Scientist: The target is the bacterial ribonuclease P protein component: MGSYSFPKTERLLKRADFLKLSRSGRTKQTRYFIAAMLGSETDTTRLGITVSKRVGNAVERNRIKRIVRDYYRLNRDTISGNRDINIIARKYVASLNNREVRDELGKLFKKIVRSDG

The starting minibinder is: MTREEVLKIVVKALKEYAKDEGAKFSDEEIEKLVREFFSENPERLDQLVDAYENNKGAEYALEMYVVMLYALLKNQ

Predicted complex (target, then binder):
């Protein structure tokens, strides 16, 4: 478990990071997710995950967060360049089973990759 | 729609989001944050106004701004 956890430098932790995202960031979206992205000034990519209480109870929110973290960890190399990324789960996502969540993240990442080309 | 009308929509949405999250921030704090953000990012406000006028993507943009502004509000 520790070998797969995100280092602190890969998390969005500070007000300045969110301001940079909002100021210059690009967005991609599906029915279930919004990705807000900005090029990072560091040599690392940082991930934020937002799952509001509108999505569901704590068990449901933690399930979605875990799937997003795992998907990002396994697929971050498909995104060119170092980026700060905030993935926002939209309220309908809790209706999806784990495979469906991964499939929707795949669609989101494809949109991200295509816009880089 | 005017910039002021869109700002009021964002303020209302952020108030509702914060309430749903169980947070208590004053109306003054919320309004100050929203207005400061868009004064520093006027092009983003213009884009949001355009999204409302063209009925394209305003829902997604509002949702993104509310989430991000809430993160800023919590980290003041």
């Amino acid at each position: 478990m520790g070998s797969y956890s995100f280092p602190k430098t890969e998390r969005l932790l500070k007000r300045a990071d969110f301001l940079k995202l909002s100021r210059s960031g690009r967005t991609k979206q599906t029915r279930y997710f919004i990705a807000a992205m900005l090029g990072s000034e560091t040599d690392t990519t940082r991930l934020g995950i937002t799952v509001s209480k509108r999505v569901g109870n704590a068990v449901e929110r933690n399930r979605i967060k875990r799937i997003v973290r795992d998907y990002y960890r396994l697929n971050r190399d498909t995104i060119s360049g170092n980026r700060d990324i905030n993935i926002i789960a939209r309220k309908y996502v809790a209706s999806l089973n784990n495979r469906e969540v991964r499939d929707e993240l795949g669609k989101l990442f494809k949109k991200i990759v295509r816009s880089d080309g | 729609m005017t910039r002021e009308e869109v700002l009021k929509i964002v303020v209302k949405a952020l108030k509702e989001y914060a309430k749903d999250e169980g947070a208590k921030f004053s109306d003054e704090e919320i309004e100050k944050l929203v207005r400061e953000f868009f004064s520093e990012n006027p092009e983003r406000l213009d884009q949001l106004v355009d999204a409302y006028e063209n009925n394209k993507g305003a829902e997604y943009a509002l949702e993104m701004y509310v989430v991000m502004l809430y993160a800023l509000l919590k980290n003041q």

Colleague: All structures and binding outcomes here come from computation, not from experimental measurement.

Scientist: The first step mutates the binder with p.Ala23Glu, p.Phe37Tyr, p.Asp46Glu and p.Asn75Asp. Is that predicted to improve on the starting design?

Colleague: No, it's on par, so the start remains our baseline, the best design so far. The binder's Asp75 gains a salt bridge with target Arg15. Its Tyr37 hydrogen-bonds to the backbone of target Ser22, where Phe37 packed against Leu19 and Ser22, and its Asn41 loses a hydrogen bond to target Arg23. Binder positions 23 and 46 make no steady contact either way. Gains and losses may cancel.

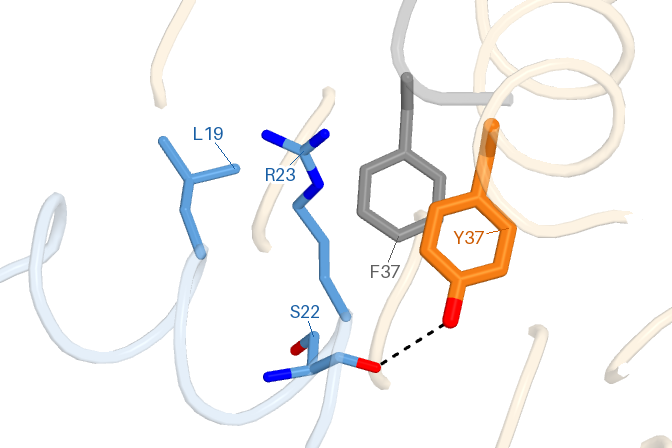
The p.Phe37Tyr site with target Leu19, Ser22 and Arg23, showing the old side chain in gray, the new in orange and target residues in blue. Throughout, dashed lines are the polar contacts of just the one model drawn; the description keeps to bonds found in a majority of the models.

Scientist: Would p.Leu33Gln be a gain or a loss for predicted binding?

Colleague: A loss, with no reliable placement on the target. Leu33, in the binder's second helix, has no steady target contact, so the interface doesn't explain it. Perhaps polar glutamine disturbs the binder's own packing. We keep leucine.

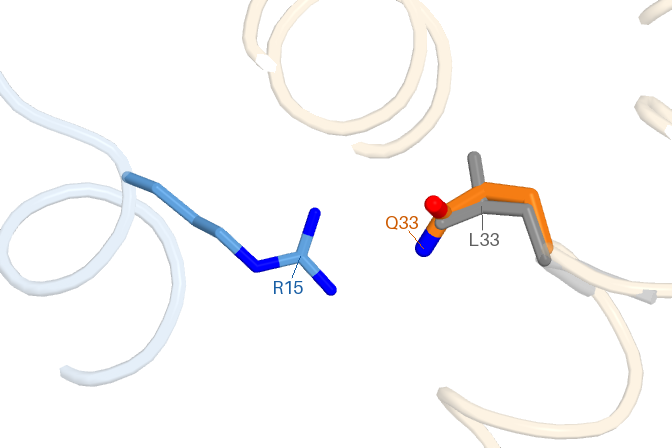
The p.Leu33Gln variant laid onto the earlier design's pose, with target Arg15.

Scientist: Is p.Glu43His expected to bind worse?

Colleague: No, better, and it becomes the baseline. Glu43, in the binder's third helix, has no steady target contact, and histidine only grazes target Arg23. So light a touch doesn't really account for the gain.

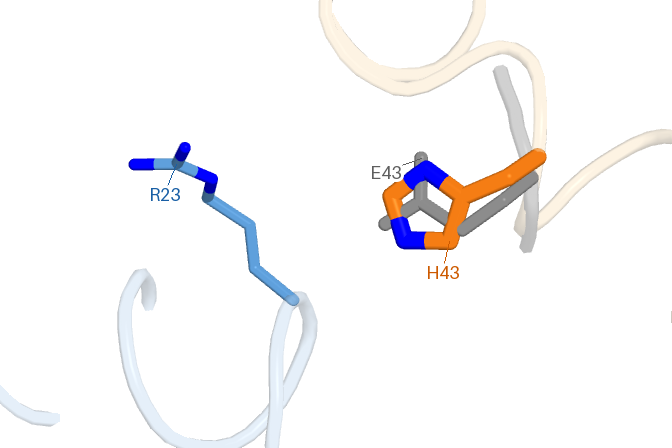
The p.Glu43His site beside target Arg23.

Scientist: Tell me whether p.Phe37Tyr on its own tends to improve or spoil predicted binding.

Colleague: It spoils it badly, leaving no dependable pose, so Phe37 stays. That ring in the binder's second helix rests against target Leu19, Ser22 and Arg23, where an added hydroxyl may be hard to accommodate. Yet tyrosine was tolerated in the first step, with other mutations and before His43, so its cost seems to depend on context.

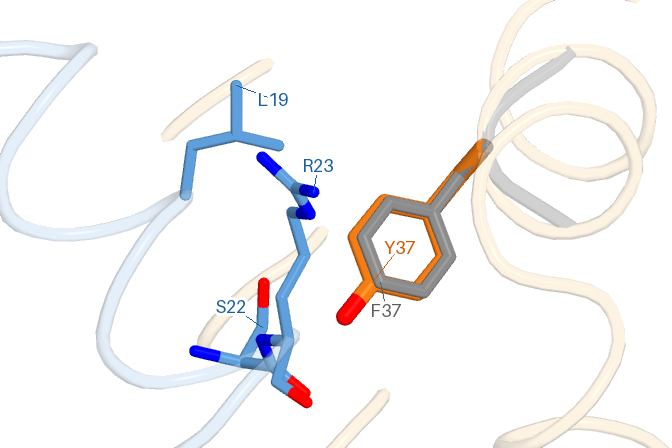
The p.Phe37Tyr variant superimposed on the earlier design's pose, with target Leu19, Ser22 and Arg23.

Scientist: Do p.Tyr17Trp, p.Asn41Gln, p.Tyr65Leu and p.Val67Asp together improve on the baseline in the predictions?

Colleague: No, they're a long way backward, with no trustworthy pose, and all are dropped. In the baseline, binder Tyr17 packs against target Ser52 and Arg54, Asn41 against Arg23, and Val67 against Thr50 and Ile88, while Tyr65 brushes Ser22. Putting charged aspartate against nonpolar Ile88 is a plausible culprit, but no mutation is isolated.

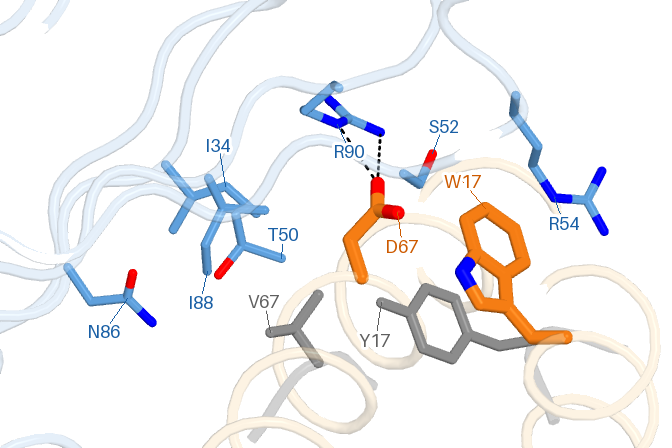
The p.Val67Asp and p.Tyr17Trp sites, with target residues including Thr50, Ser52, Arg54 and Ile88.

Scientist: Does p.Asp20Ala come out as a computed gain or loss?

Colleague: A loss. Asp20, in the binder's first helix, packs against target Arg54 and forms a salt bridge with it. Alanine is short and uncharged, and only skims target Lys53 and Arg54. The missing charge pair probably explains the drop, and aspartate stays.

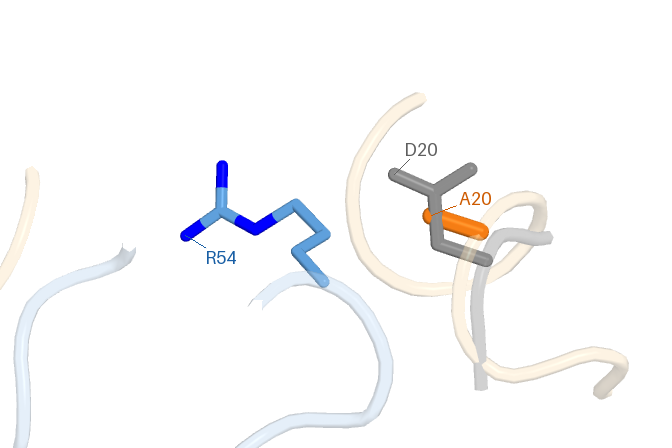
The p.Asp20Ala site facing target Arg54.

Scientist: Is p.Tyr60Ala going to weaken modelled binding?

Colleague: No, it strengthens it, and we carry it forward. Tyr60, in the binder's fourth helix, lies against target Gln29, Ile34 and Arg90. Alanine keeps Gln29 and Ile34 but gives up Arg90. Since less contact does better, the large ring may be an awkward fit there.

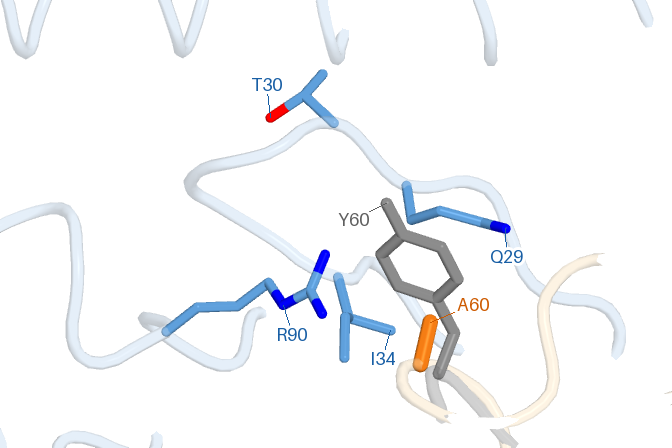
The p.Tyr60Ala site with target Gln29, Thr30, Ile34 and Arg90.

Scientist: What about p.Met68His: does it help or harm predicted binding?

Colleague: It helps greatly and joins the baseline. Met68, also in the binder's fourth helix, packs against target Phe18, Leu21 and Asn86. Histidine still packs against Phe18 and Leu21, and now hydrogen-bonds to Asn86. Its ring probably suits this mixed patch by offering a flat face to the nonpolar residues and a nitrogen to the amide.

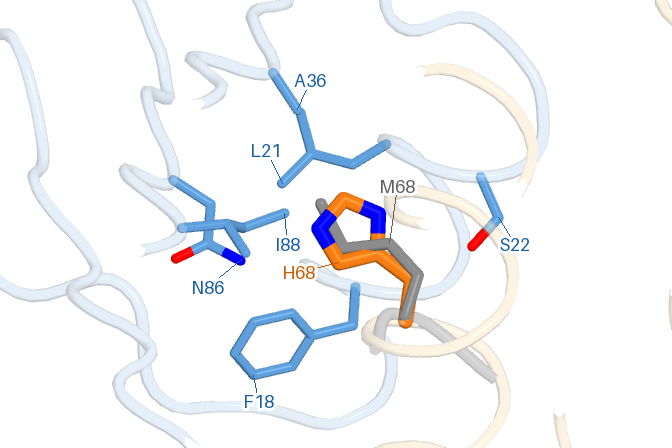
The p.Met68His site, with target residues including Phe18, Leu21 and Asn86.

Scientist: Is a variant with p.Glu16Ala, p.Glu59Thr, p.Ala60Asn and p.Glu63Ile a predicted improvement?

Colleague: No, it's a major setback with no convincing pose, so the baseline holds. Binder Glu63 normally packs against target Ile34 and forms a salt bridge with Arg90. Glu16 and Glu59 lightly touch target Arg54 and Arg90, respectively, and Ala60 meets Gln29 and Ile34. Stripping acids from beside those arginines could be costly, though Asn60 may contribute too.

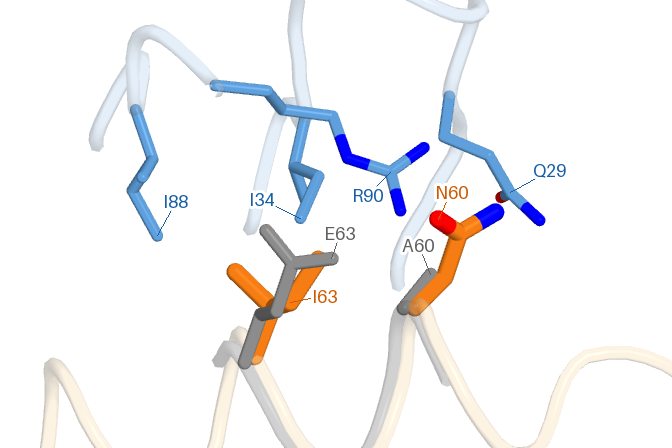
The p.Glu63Ile and p.Ala60Asn sites laid onto the earlier design's pose, with target Gln29, Ile34, Ile88 and Arg90.

Scientist: Would p.Glu40Arg, p.Asn41Asp, p.His43Leu and p.Leu69Trp add up to a predicted gain or loss?

Colleague: A loss, and none is kept. Binder Glu40 grazes target Arg23, whereas Arg40 presses a like charge against it, which probably repels. Asp41 holds Arg23 more loosely than Asn41 did, and Leu43 and Trp69 lose their predecessors' faint contacts. Binder His68 gains a hydrogen bond to target Ser22, but Arg44 loses its bond to that residue's backbone, and Leu72 leaves target Phe18. The blame can't be divided.

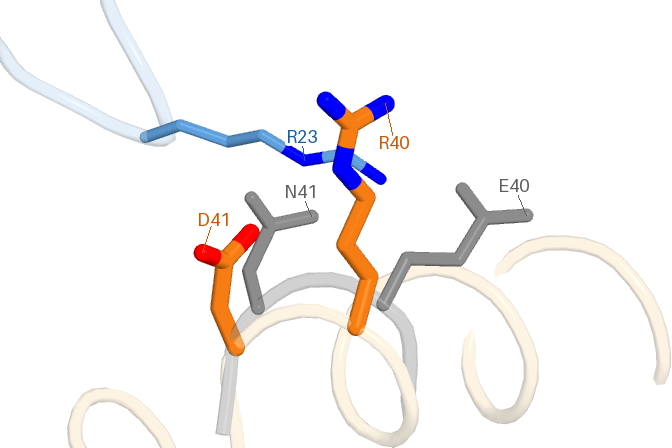
The p.Glu40Arg and p.Asn41Asp sites around target Arg23.

Scientist: Should we expect p.Leu72Ile to bind worse?

Colleague: No, about equally, so leucine remains. Near the end of the binder's fourth helix, either isomer packs against target Arg15, Phe18 and Leu19 and makes a backbone hydrogen bond to Arg15. Elsewhere, binder Met64 picks up target Ile88, while Arg44 loses its packing against Ser24. This patch seems content with either branching pattern.

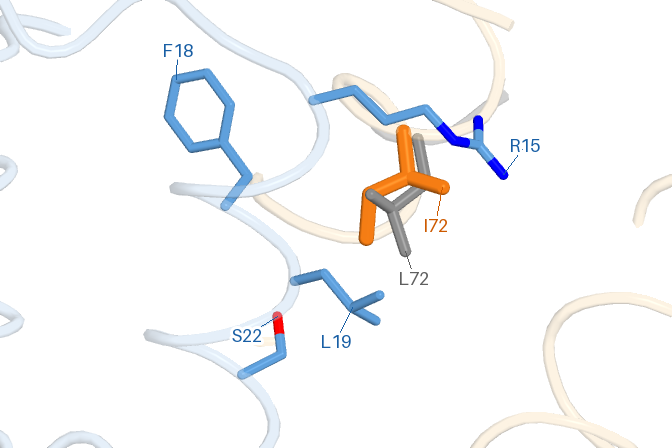
The p.Leu72Ile site with target Arg15, Phe18, Leu19 and Ser22.

Scientist: Does combining p.Ala60Ile, p.Met64Phe, p.Leu72Ile and p.Asn75Leu tend to improve or spoil modelled binding?

Colleague: It improves it, and all four enter the baseline. Binder Ile60 adds target Arg90 to Gln29 and Ile34. Phe64 spreads over target Ser22, Gly25, Thr27 and Ala36, where methionine packed only against Thr27. Leu75 reaches target Phe18 as well as Arg15, and Ile72 keeps leucine's contacts. Binder Glu59 also gains a salt bridge with Arg90, although His68 slips off Phe18. Broader nonpolar packing probably helps, but no single mutation can take the credit, and Ile72 alone was neutral.

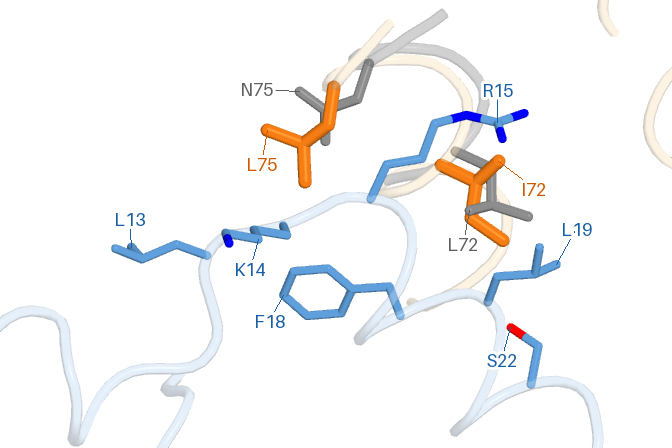
The p.Leu72Ile and p.Asn75Leu sites, with target residues including Arg15, Phe18 and Leu19.

Scientist: Are p.Tyr17His, p.Glu63Ile, p.Phe64Tyr and p.Gln76Phe expected to beat that baseline?

Colleague: No, they fall far behind, with no credible pose, and are discarded. They alter binder Tyr17 against target Ser52 and Arg54, Phe64 in its patch around target Thr27, and the terminal Gln76, which brushes target Arg15. They also remove Glu63's salt bridge with target Arg90. Both variants carrying Ile63 fare very poorly, which casts suspicion on it without isolating it.

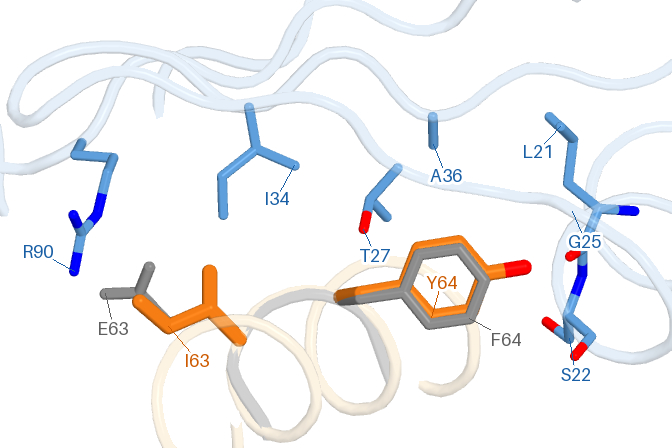
The p.Phe64Tyr and p.Glu63Ile sites overlaid on the earlier design's pose, with target residues including Ser22, Thr27, Ile34 and Arg90.

Scientist: Would p.Leu75Met be a gain or a loss in the predictions?

Colleague: Neither one, so Leu75 stays. At the end of the binder's fourth helix, methionine packs against target Arg15 and Phe18 just as leucine does. A more flexible nonpolar chain apparently serves equally well.

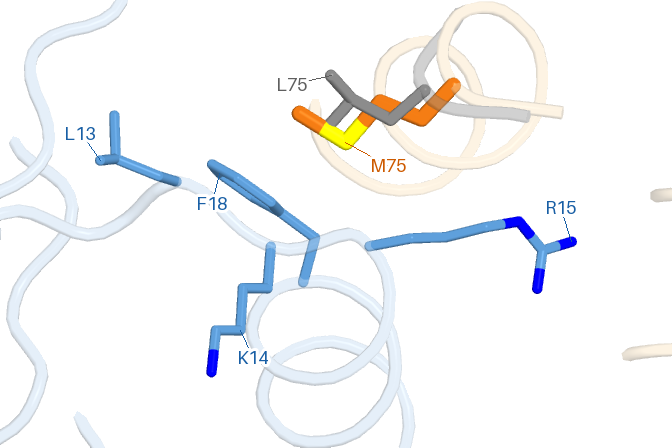
The p.Leu75Met site with target Leu13, Lys14, Arg15 and Phe18.

Scientist: Is p.Phe64Leu predicted to bind worse?

Colleague: No, about the same, and we retain Phe64. Leucine gives up the ring's broad packing and only skims target Thr27, Ile34, Ala36 and Ile88. Binder His68 gains a hydrogen bond to target Ser22, while Arg44 stops packing against Arg23. Either the new bond compensates, or the ring matters less than its contacts suggest.

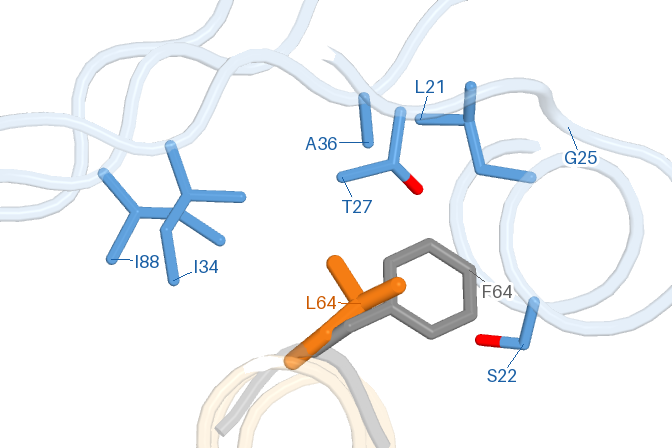
The p.Phe64Leu site, with target residues including Ser22, Thr27, Ile34, Ala36 and Ile88.

Scientist: Does p.Tyr17Phe help or hurt computed binding?

Colleague: It seems to do neither, and tyrosine stays. Both rings pack against target Ser52 and Arg54 from the binder's first helix, so the hydroxyl appears dispensable.

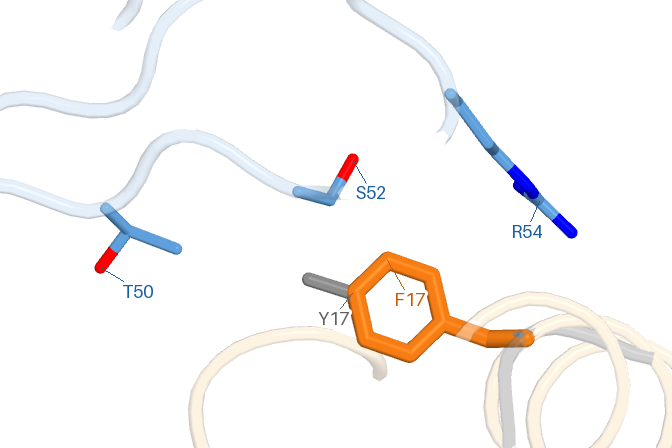
The p.Tyr17Phe site with target Thr50, Ser52 and Arg54.

Scientist: Is p.Leu75Ile a predicted improvement over the baseline?

Colleague: No, it's level, and leucine is kept. The binder's isoleucine meets the same target residues, Arg15 and Phe18. As with methionine, the exact shape of the nonpolar side chain seems to matter little.

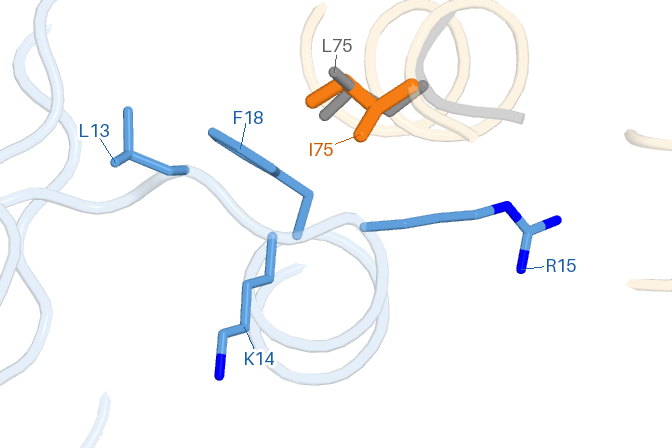
The p.Leu75Ile site with target Leu13, Lys14, Arg15 and Phe18.

Scientist: Which design is best overall?

Colleague: The one from step twelve, predicted to bind far better than the start, with a confidently modelled interface. Relative to the start, it carries p.Glu43His, p.Tyr60Ile, p.Met64Phe, p.Met68His, p.Leu72Ile and p.Asn75Leu.

Its sequence is: MTREEVLKIVVKALKEYAKDEGAKFSDEEIEKLVREFFSENPHRLDQLVDAYENNKGAEIALEFYVVHLYAILKLQ

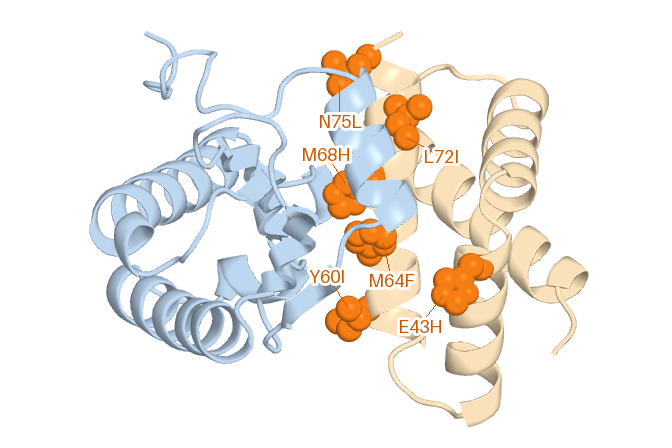
The whole final complex, with the target pale blue, the binder pale orange and side chains that differ from the start as orange spheres.

Scientist: So what does this target want from a binder?

Colleague: The predictions favor nonpolar packing along the binder's fourth helix, with well-placed polar partners. Histidine at 68, hydrogen-bonded to target Asn86, gives the largest gain from a single mutation. Around it, binder Val67 covers target Thr50 and Ile88, while Ala71 and medium-sized nonpolar residues at 72 and 75 cover the patch around Phe18. Position 64 accepts phenylalanine or leucine. At 60, alanine beats tyrosine, and isoleucine works as part of a combination.

They also favor acids facing the target's arginines: Asp20 for Arg54 and, on less direct evidence, Glu59 and Glu63 for Arg90. Binder position 17 takes tyrosine or phenylalanine, and Phe37 is the safer choice against target Leu19 and Ser22. Binder Glu21 and Arg44 hydrogen-bond to the target's backbone, at Lys53 and around Arg23 respectively, though neither is varied here.

On single mutations, the predictions argue against removing the acid at binder position 20, or putting glutamine at 33 or tyrosine at 37. More tentatively, from combined mutations, they discourage a charge at 67, losing the acid at 63, and placing a positive side chain against target Arg23.